# Reading mutations in a minibinder against a putative Bacillota enzyme

The target is a putative enzyme from Bacillota, or possibly one domain of it.

Target sequence: MEPELLIICCGNRYSSDDAVGLHVAWKLKEMKLPEGVQLIEAGTPGLNLLDLWEGVQQVIIVDAVISGSDPGIIHLFDGASLPPRGFLPLCLHGFNVIDAIELARKMDRLPARLRILGIEILTEEAYYEGLSERVAAAVEPACERVLEEAAKMRG

Its site spans helices and loops, where hydrophobic L47, F95, L103 and M107 lie among acidic D51, E54, D99 and E102 and basic K106 and R109.

The starting design is a 68-residue minibinder: MKEILGFEPSAEQQRAVEAAVRELLADPSEANFERIVRRLRRAGIYSADQLERVRRFLRRVLEVFRRN

Every effect on binding described here is computed from a model's assessment of a predicted interface, so neither structures nor outcomes are measured. Each mutant is made from the running best, initially the starting design, and compared with it. Mutations always refer to binder positions.

## I4K and Q14H

In the binder's N-terminal loop, I4 rests against target L50, while Q14 in helix 1 hydrogen-bonds to target N48. What happens when they become lysine and histidine?

Predicted affinity falls. The mutant cannot be placed reliably on the target, so its contacts are unknown. A charge beside leucine or a disturbed hydrogen bond could be responsible, but neither mutation is tested alone.

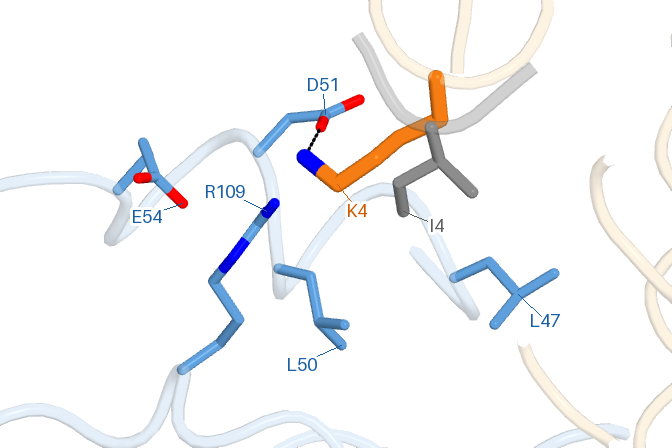
I4K near target L47, L50 and D51, with the old side chain gray, the new one orange and the target's residues blue. These views use one predicted model apiece and draw its polar contacts as dashes; a bond that most other predictions lack is treated as absent in the text.

## I4N and E18Y

Binder E18, in helix 1, hydrogen-bonds to the backbone of target L47 and lies against L47 and F95. How does tyrosine fare here, with asparagine replacing the I4 that touches target L50?

The pair is computed to be strongly unfavorable, and no trustworthy bound structure emerges. Tyrosine may be too bulky for the glutamate's niche, and asparagine gives up hydrophobic surface, so either could contribute.

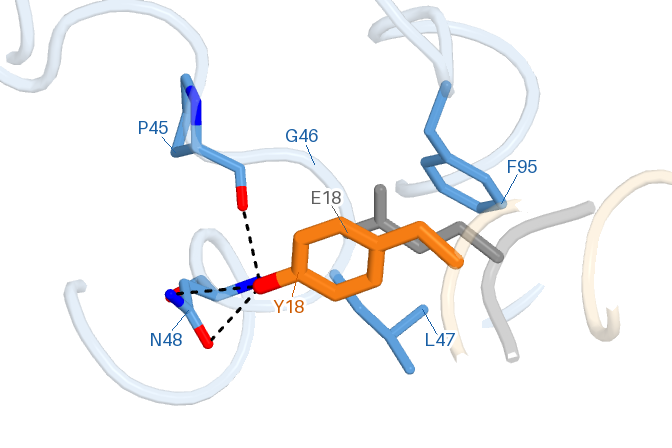
E18Y beside target G46, L47 and F95.

## E18D and R22N

One helical turn from E18, binder R22 forms a salt bridge with target D99, hydrogen-bonds to the G94 backbone and leans on F95. What if both side chains are shortened?

The mutant is expected to be a weaker binder. Its placement is uncertain, but shorter side chains plausibly fail to reach their old partners.

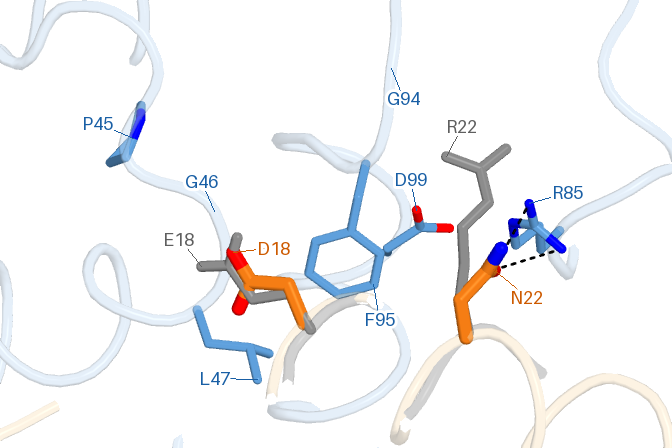
R22N and E18D with target L47, G94, F95 and D99.

## E18D

Aspartate keeps the charge of binder E18 with one methylene fewer. With R22 untouched, can it stand in at the target's L47 backbone?

On its own, E18D is predicted to be deleterious. There is no dependable complex to inspect, but charge alone appears insufficient. Glutamate's length probably lets it reach the backbone while lying against target F95.

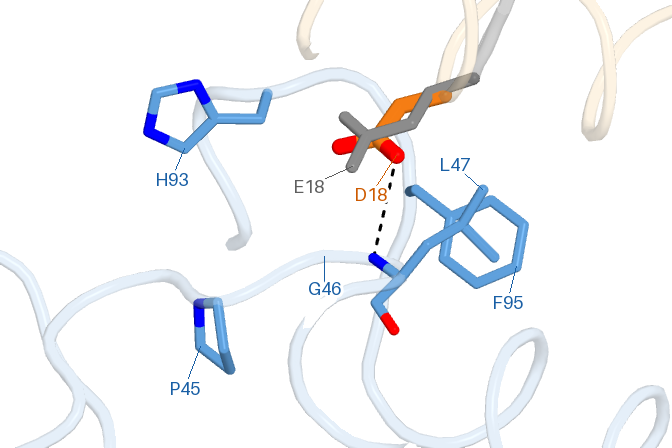
E18D near target G46, L47 and F95.

## V21M

Binder V21, in helix 1, touches the ring of target F95. What does a longer hydrophobic side chain do here?

Methionine is computed to be unfavorable, and the binding arrangement is left unresolved. A long, flexible chain may fit poorly in a space that suits compact, branched valine.

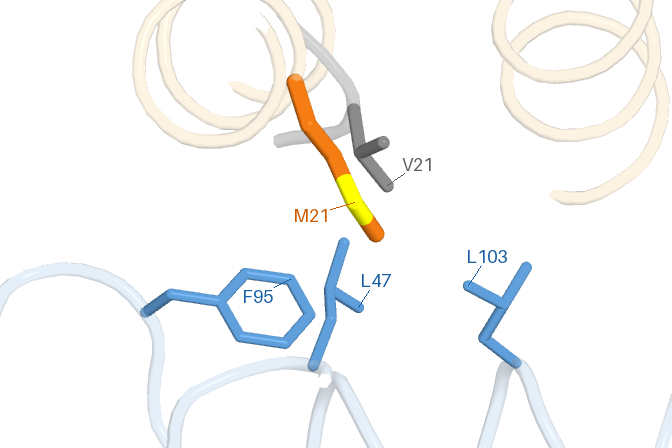
V21M among target L47, F95 and L103.

## E18Q and F57L

Binder F57, in helix 3, sits against target L47 and M107. What follows when it becomes leucine and E18, the partner of the L47 backbone, becomes glutamine?

Predicted affinity falls, so the starting design remains the running best. Without a reliable model of the complex, the cause stays open: glutamine is generally a weaker hydrogen-bond acceptor than glutamate, and leucine offers less surface than phenylalanine.

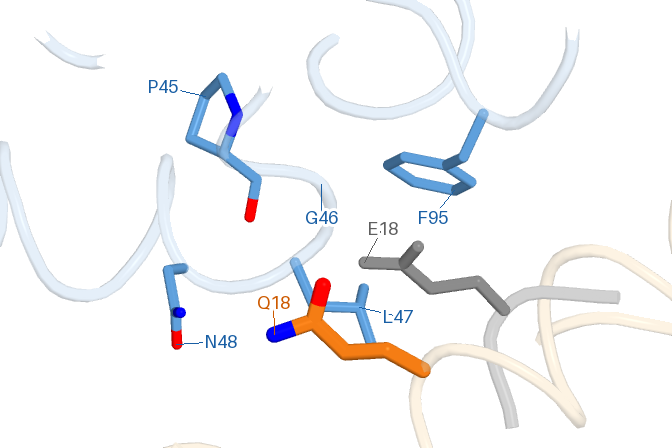
E18Q beside target L47, N48 and F95.

## E3R

In the binder's N-terminal loop, E3 touches target E54 and lies near D51. What is the effect of reversing its charge?

Predicted affinity rises, and E3R is carried forward. R3 lies against both acids, and its backbone hydrogen-bonds to D51. Binder M1 also gains packing with target N48, and binder Q14 a hydrogen bond to the target's P45 backbone. No salt bridge to D51 or E54 appears, so relief of charge repulsion is the likeliest reason.

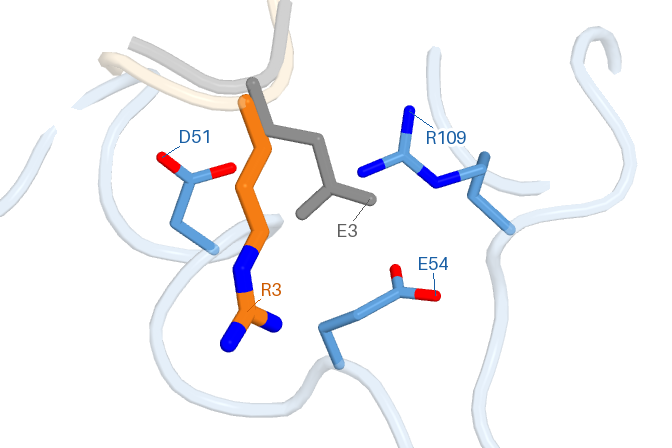
E3R with target D51, E54 and R109.

## I4L

In the running best, binder I4 contacts target L47 and L50. Does its isomer leucine behave differently?

The swap is predicted to be neutral and is not kept. L4 retains target L50 and trades L47 for R109, apparently an even exchange.

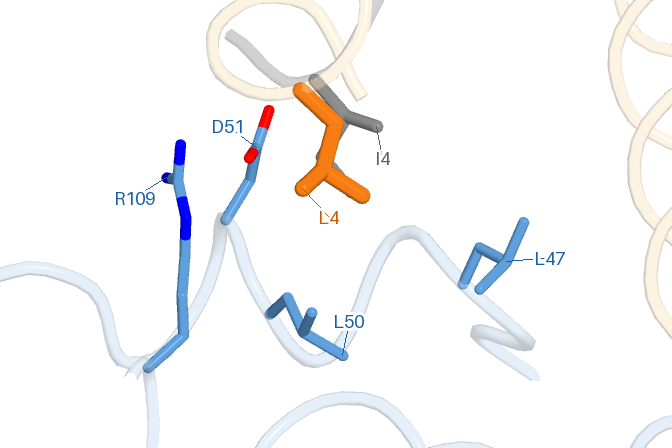
I4L near target L47, L50 and R109.

## E18M and R22H

Binder E18 and R22 both touch target F95 and hydrogen-bond to the target backbone, at L47 and G94 respectively, and R22 pairs with D99. How do methionine and histidine compare?

This mutant is expected to be a much weaker binder, and it has no credible docked arrangement. Methionine cannot reproduce the carboxylate's hydrogen bonding, and histidine is shorter than arginine and mostly uncharged. Either loss may matter.

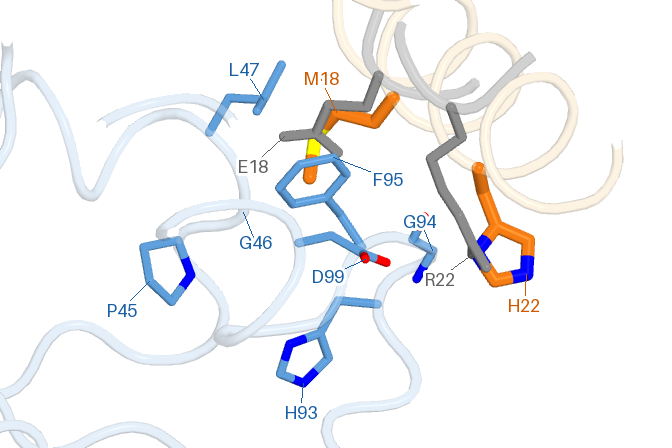
E18M and R22H beside target L47, G94, F95 and D99.

## I4Y

What if a large aromatic side chain replaces binder I4 next to target L47 and L50?

Predicted affinity is essentially unchanged, and isoleucine stays. Y4 meets target L50, D51 and M107, but binder R3 loses its hold on D51, and M1 its packing with target N48. The gains and losses seem to cancel.

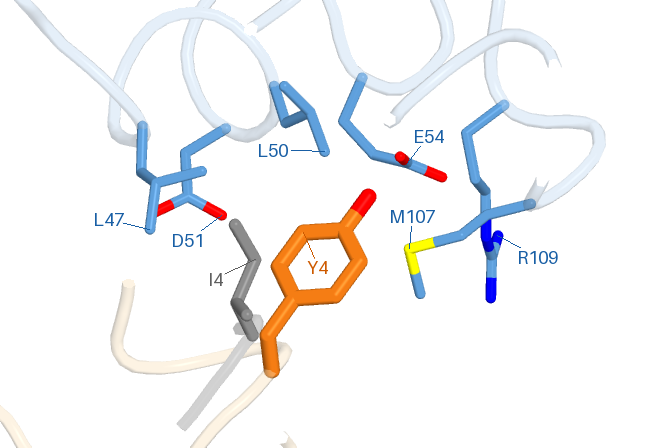
I4Y with target L50, D51 and M107.

## R22L and V64A

Binder R22 engages target G94, F95 and D99, and also lies near the positive charge of target R85. In helix 3, binder V64 touches target K106. What comes of placing leucine at 22 and alanine at 64?

The pair is computed to be strongly favorable, and both mutations enter the running best. L22 lies against F95 and D99 without arginine's polar bonds, while A64 touches K106 and M107. Elsewhere, binder I4 gains packing and a backbone hydrogen bond with target D51, and binder V21 reaches target L103.

Removing repulsion near R85 may help, and the smaller alanine may let helix 3 settle closer. Because they arrive together, neither mutation can take the credit.

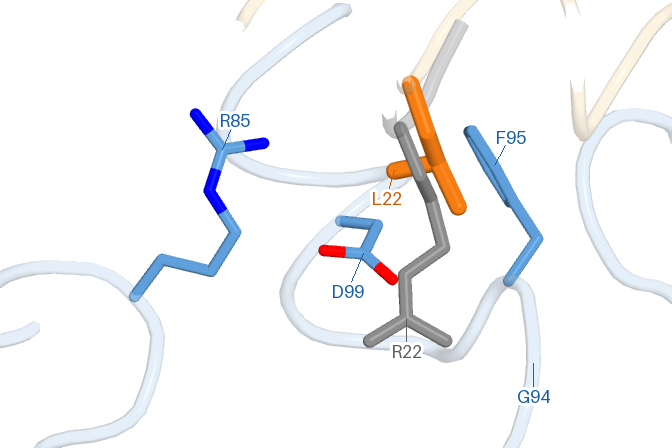
R22L among target R85, G94, F95 and D99.

## R3L and L22K

Binder R3 contacts target D51 and E54 and now forms a salt bridge with target E2, while binder L22 rests on F95 and D99. What if position 3 loses its positive charge and position 22 gains one?

The combination is predicted to be neutral and is set aside. L3 keeps the backbone hydrogen bond to D51 and the packing against both acids. K22 restores the G94 hydrogen bond and the D99 salt bridge. Opposing effects could be hidden here, but the result fits the idea that position 3 mainly needs to avoid negative charge.

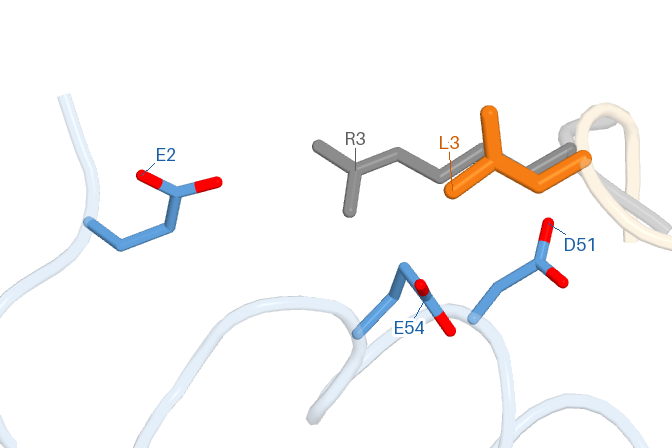
R3L near target E2, D51 and E54.

## L25M

Binder L25, in helix 1, has no consistent contact with the target in the running best. Does methionine make a difference?

It is predicted to be beneficial, and L25M is retained. M25 lies against target E102, suggesting that the longer, unbranched chain reaches surface that leucine misses.

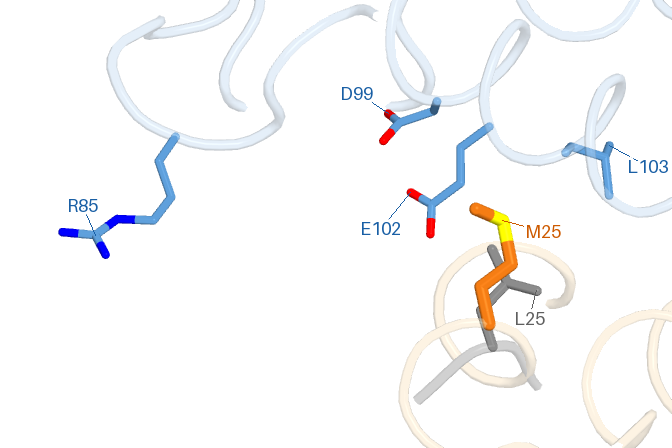
L25M beside target D99, E102 and L103.

## E18M and R60Y

Binder E18 still hydrogen-bonds to the target's L47 backbone, and binder R60, in helix 3, sits near the like charge of target R109. What do methionine and tyrosine bring?

Predicted affinity falls sharply. M18 touches target G46, L47 and F95 but lacks the hydrogen bond, and Y60 meets target M107. Binder Q14 gains a hydrogen bond to target N48, while M1 and I4 lose some of their contacts. The other mutants at position 18 make the missing glutamate the leading suspect, although R60Y is not tested separately.

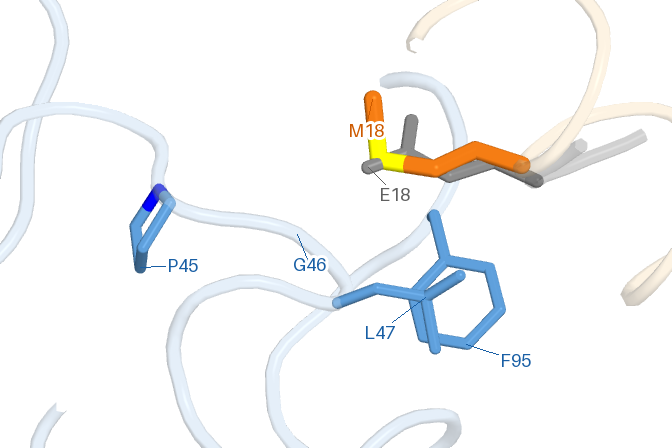
E18M with target G46, L47 and F95.

## V21I

Binder V21 now touches target F95 and L103. How does isoleucine, one carbon larger, perform?

The mutation is computed to be neutral, so valine remains. I21 adds contact with target L47, while binder A64 loses target M107. Isoleucine shares valine's branching next to the backbone, which may explain why it is tolerated.

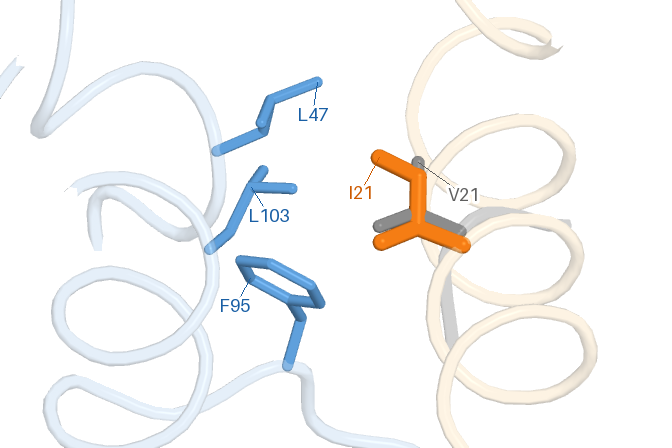
V21I among target L47, F95 and L103.

## R67P

In the binder's C-terminal loop, R67 hydrogen-bonds to the backbone of target K106. What happens with proline?

Predicted affinity holds about level, and the running best is unchanged. P67 makes no lasting contact with the target, so this hydrogen bond near the chain's end probably contributes little.

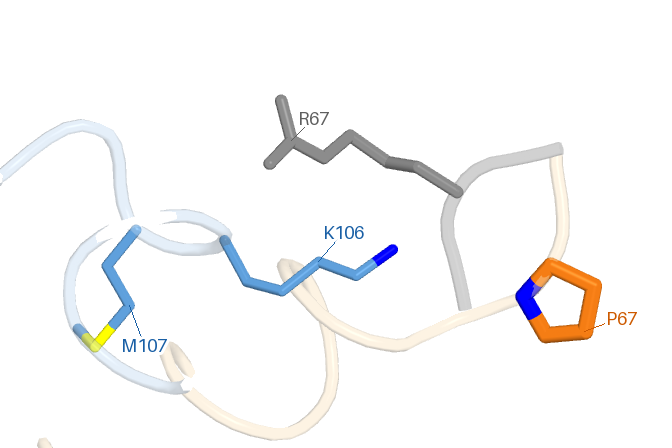
R67P near target K106 and M107.

## M1I and V21L

Binder M1 lies against target L47 and N48, and its backbone hydrogen-bonds to N48 and D51. What results when it becomes isoleucine and V21, beside target F95 and L103, becomes leucine?

The mutant is expected to be a weaker binder and is not kept. I1 preserves the old contacts, L21 adds target L47, and binder L22 and M25 gain target G94 and L103 respectively. However, binder F57 loses target L47 and M107, and Q14 loses its hydrogen bond to target P45. Leucine's different branching may displace F57, though M1I could share responsibility.

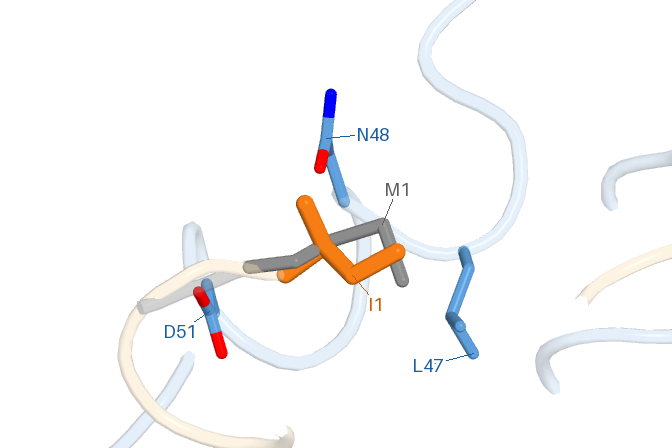
M1I beside target L47, N48 and D51.

## What this target wants from a binder

The overall best design carries E3R, R22L, L25M and V64A, and is expected to be a much stronger binder than the start.

Its sequence: MKRILGFEPSAEQQRAVEAAVLELMADPSEANFERIVRRLRRAGIYSADQLERVRRFLRRVLEAFRRN

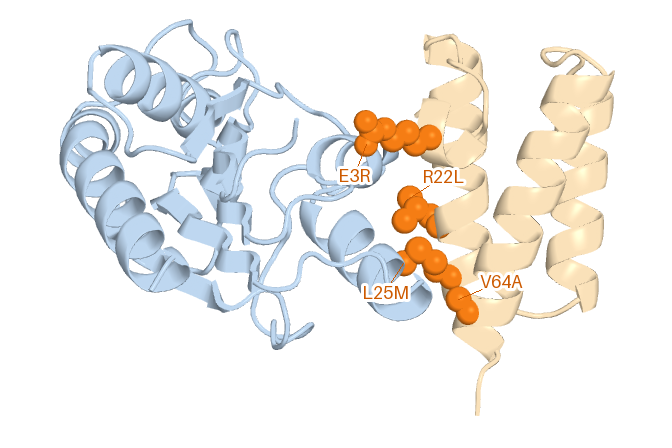
The whole final complex, with the target pale blue, the binder pale orange and the side chains that differ from the start as orange spheres.

The predictions favor glutamate at binder position 18, where it reaches the target's L47 backbone and lies against F95. Every mutant that replaces it fares worse, although only aspartate is tested alone. Further along helix 1, they favor valine or isoleucine at 21, against target F95 and L103, and methionine at 25, against target E102. Leucine at 22 is favored together with alanine at 64, and a salt bridge to target D99 appears dispensable.

The binder's N-terminal loop holds target N48 and D51 through backbone hydrogen bonds. Arginine suits position 3, leucine seems acceptable there in a paired mutant, and position 4 accepts isoleucine, leucine or tyrosine. In helix 3, hydrophobic F57, V61 and F65 cover the target surface around L47, L103, K106 and M107, though their individual contributions are untested.

The predictions argue against an acidic residue at position 3 beside target D51 and E54, and against shortening E18 or placing methionine at 21. On the less certain evidence of paired mutations, they also disfavor uncharged replacements at 18, lysine or asparagine at 4, and leucine at 21.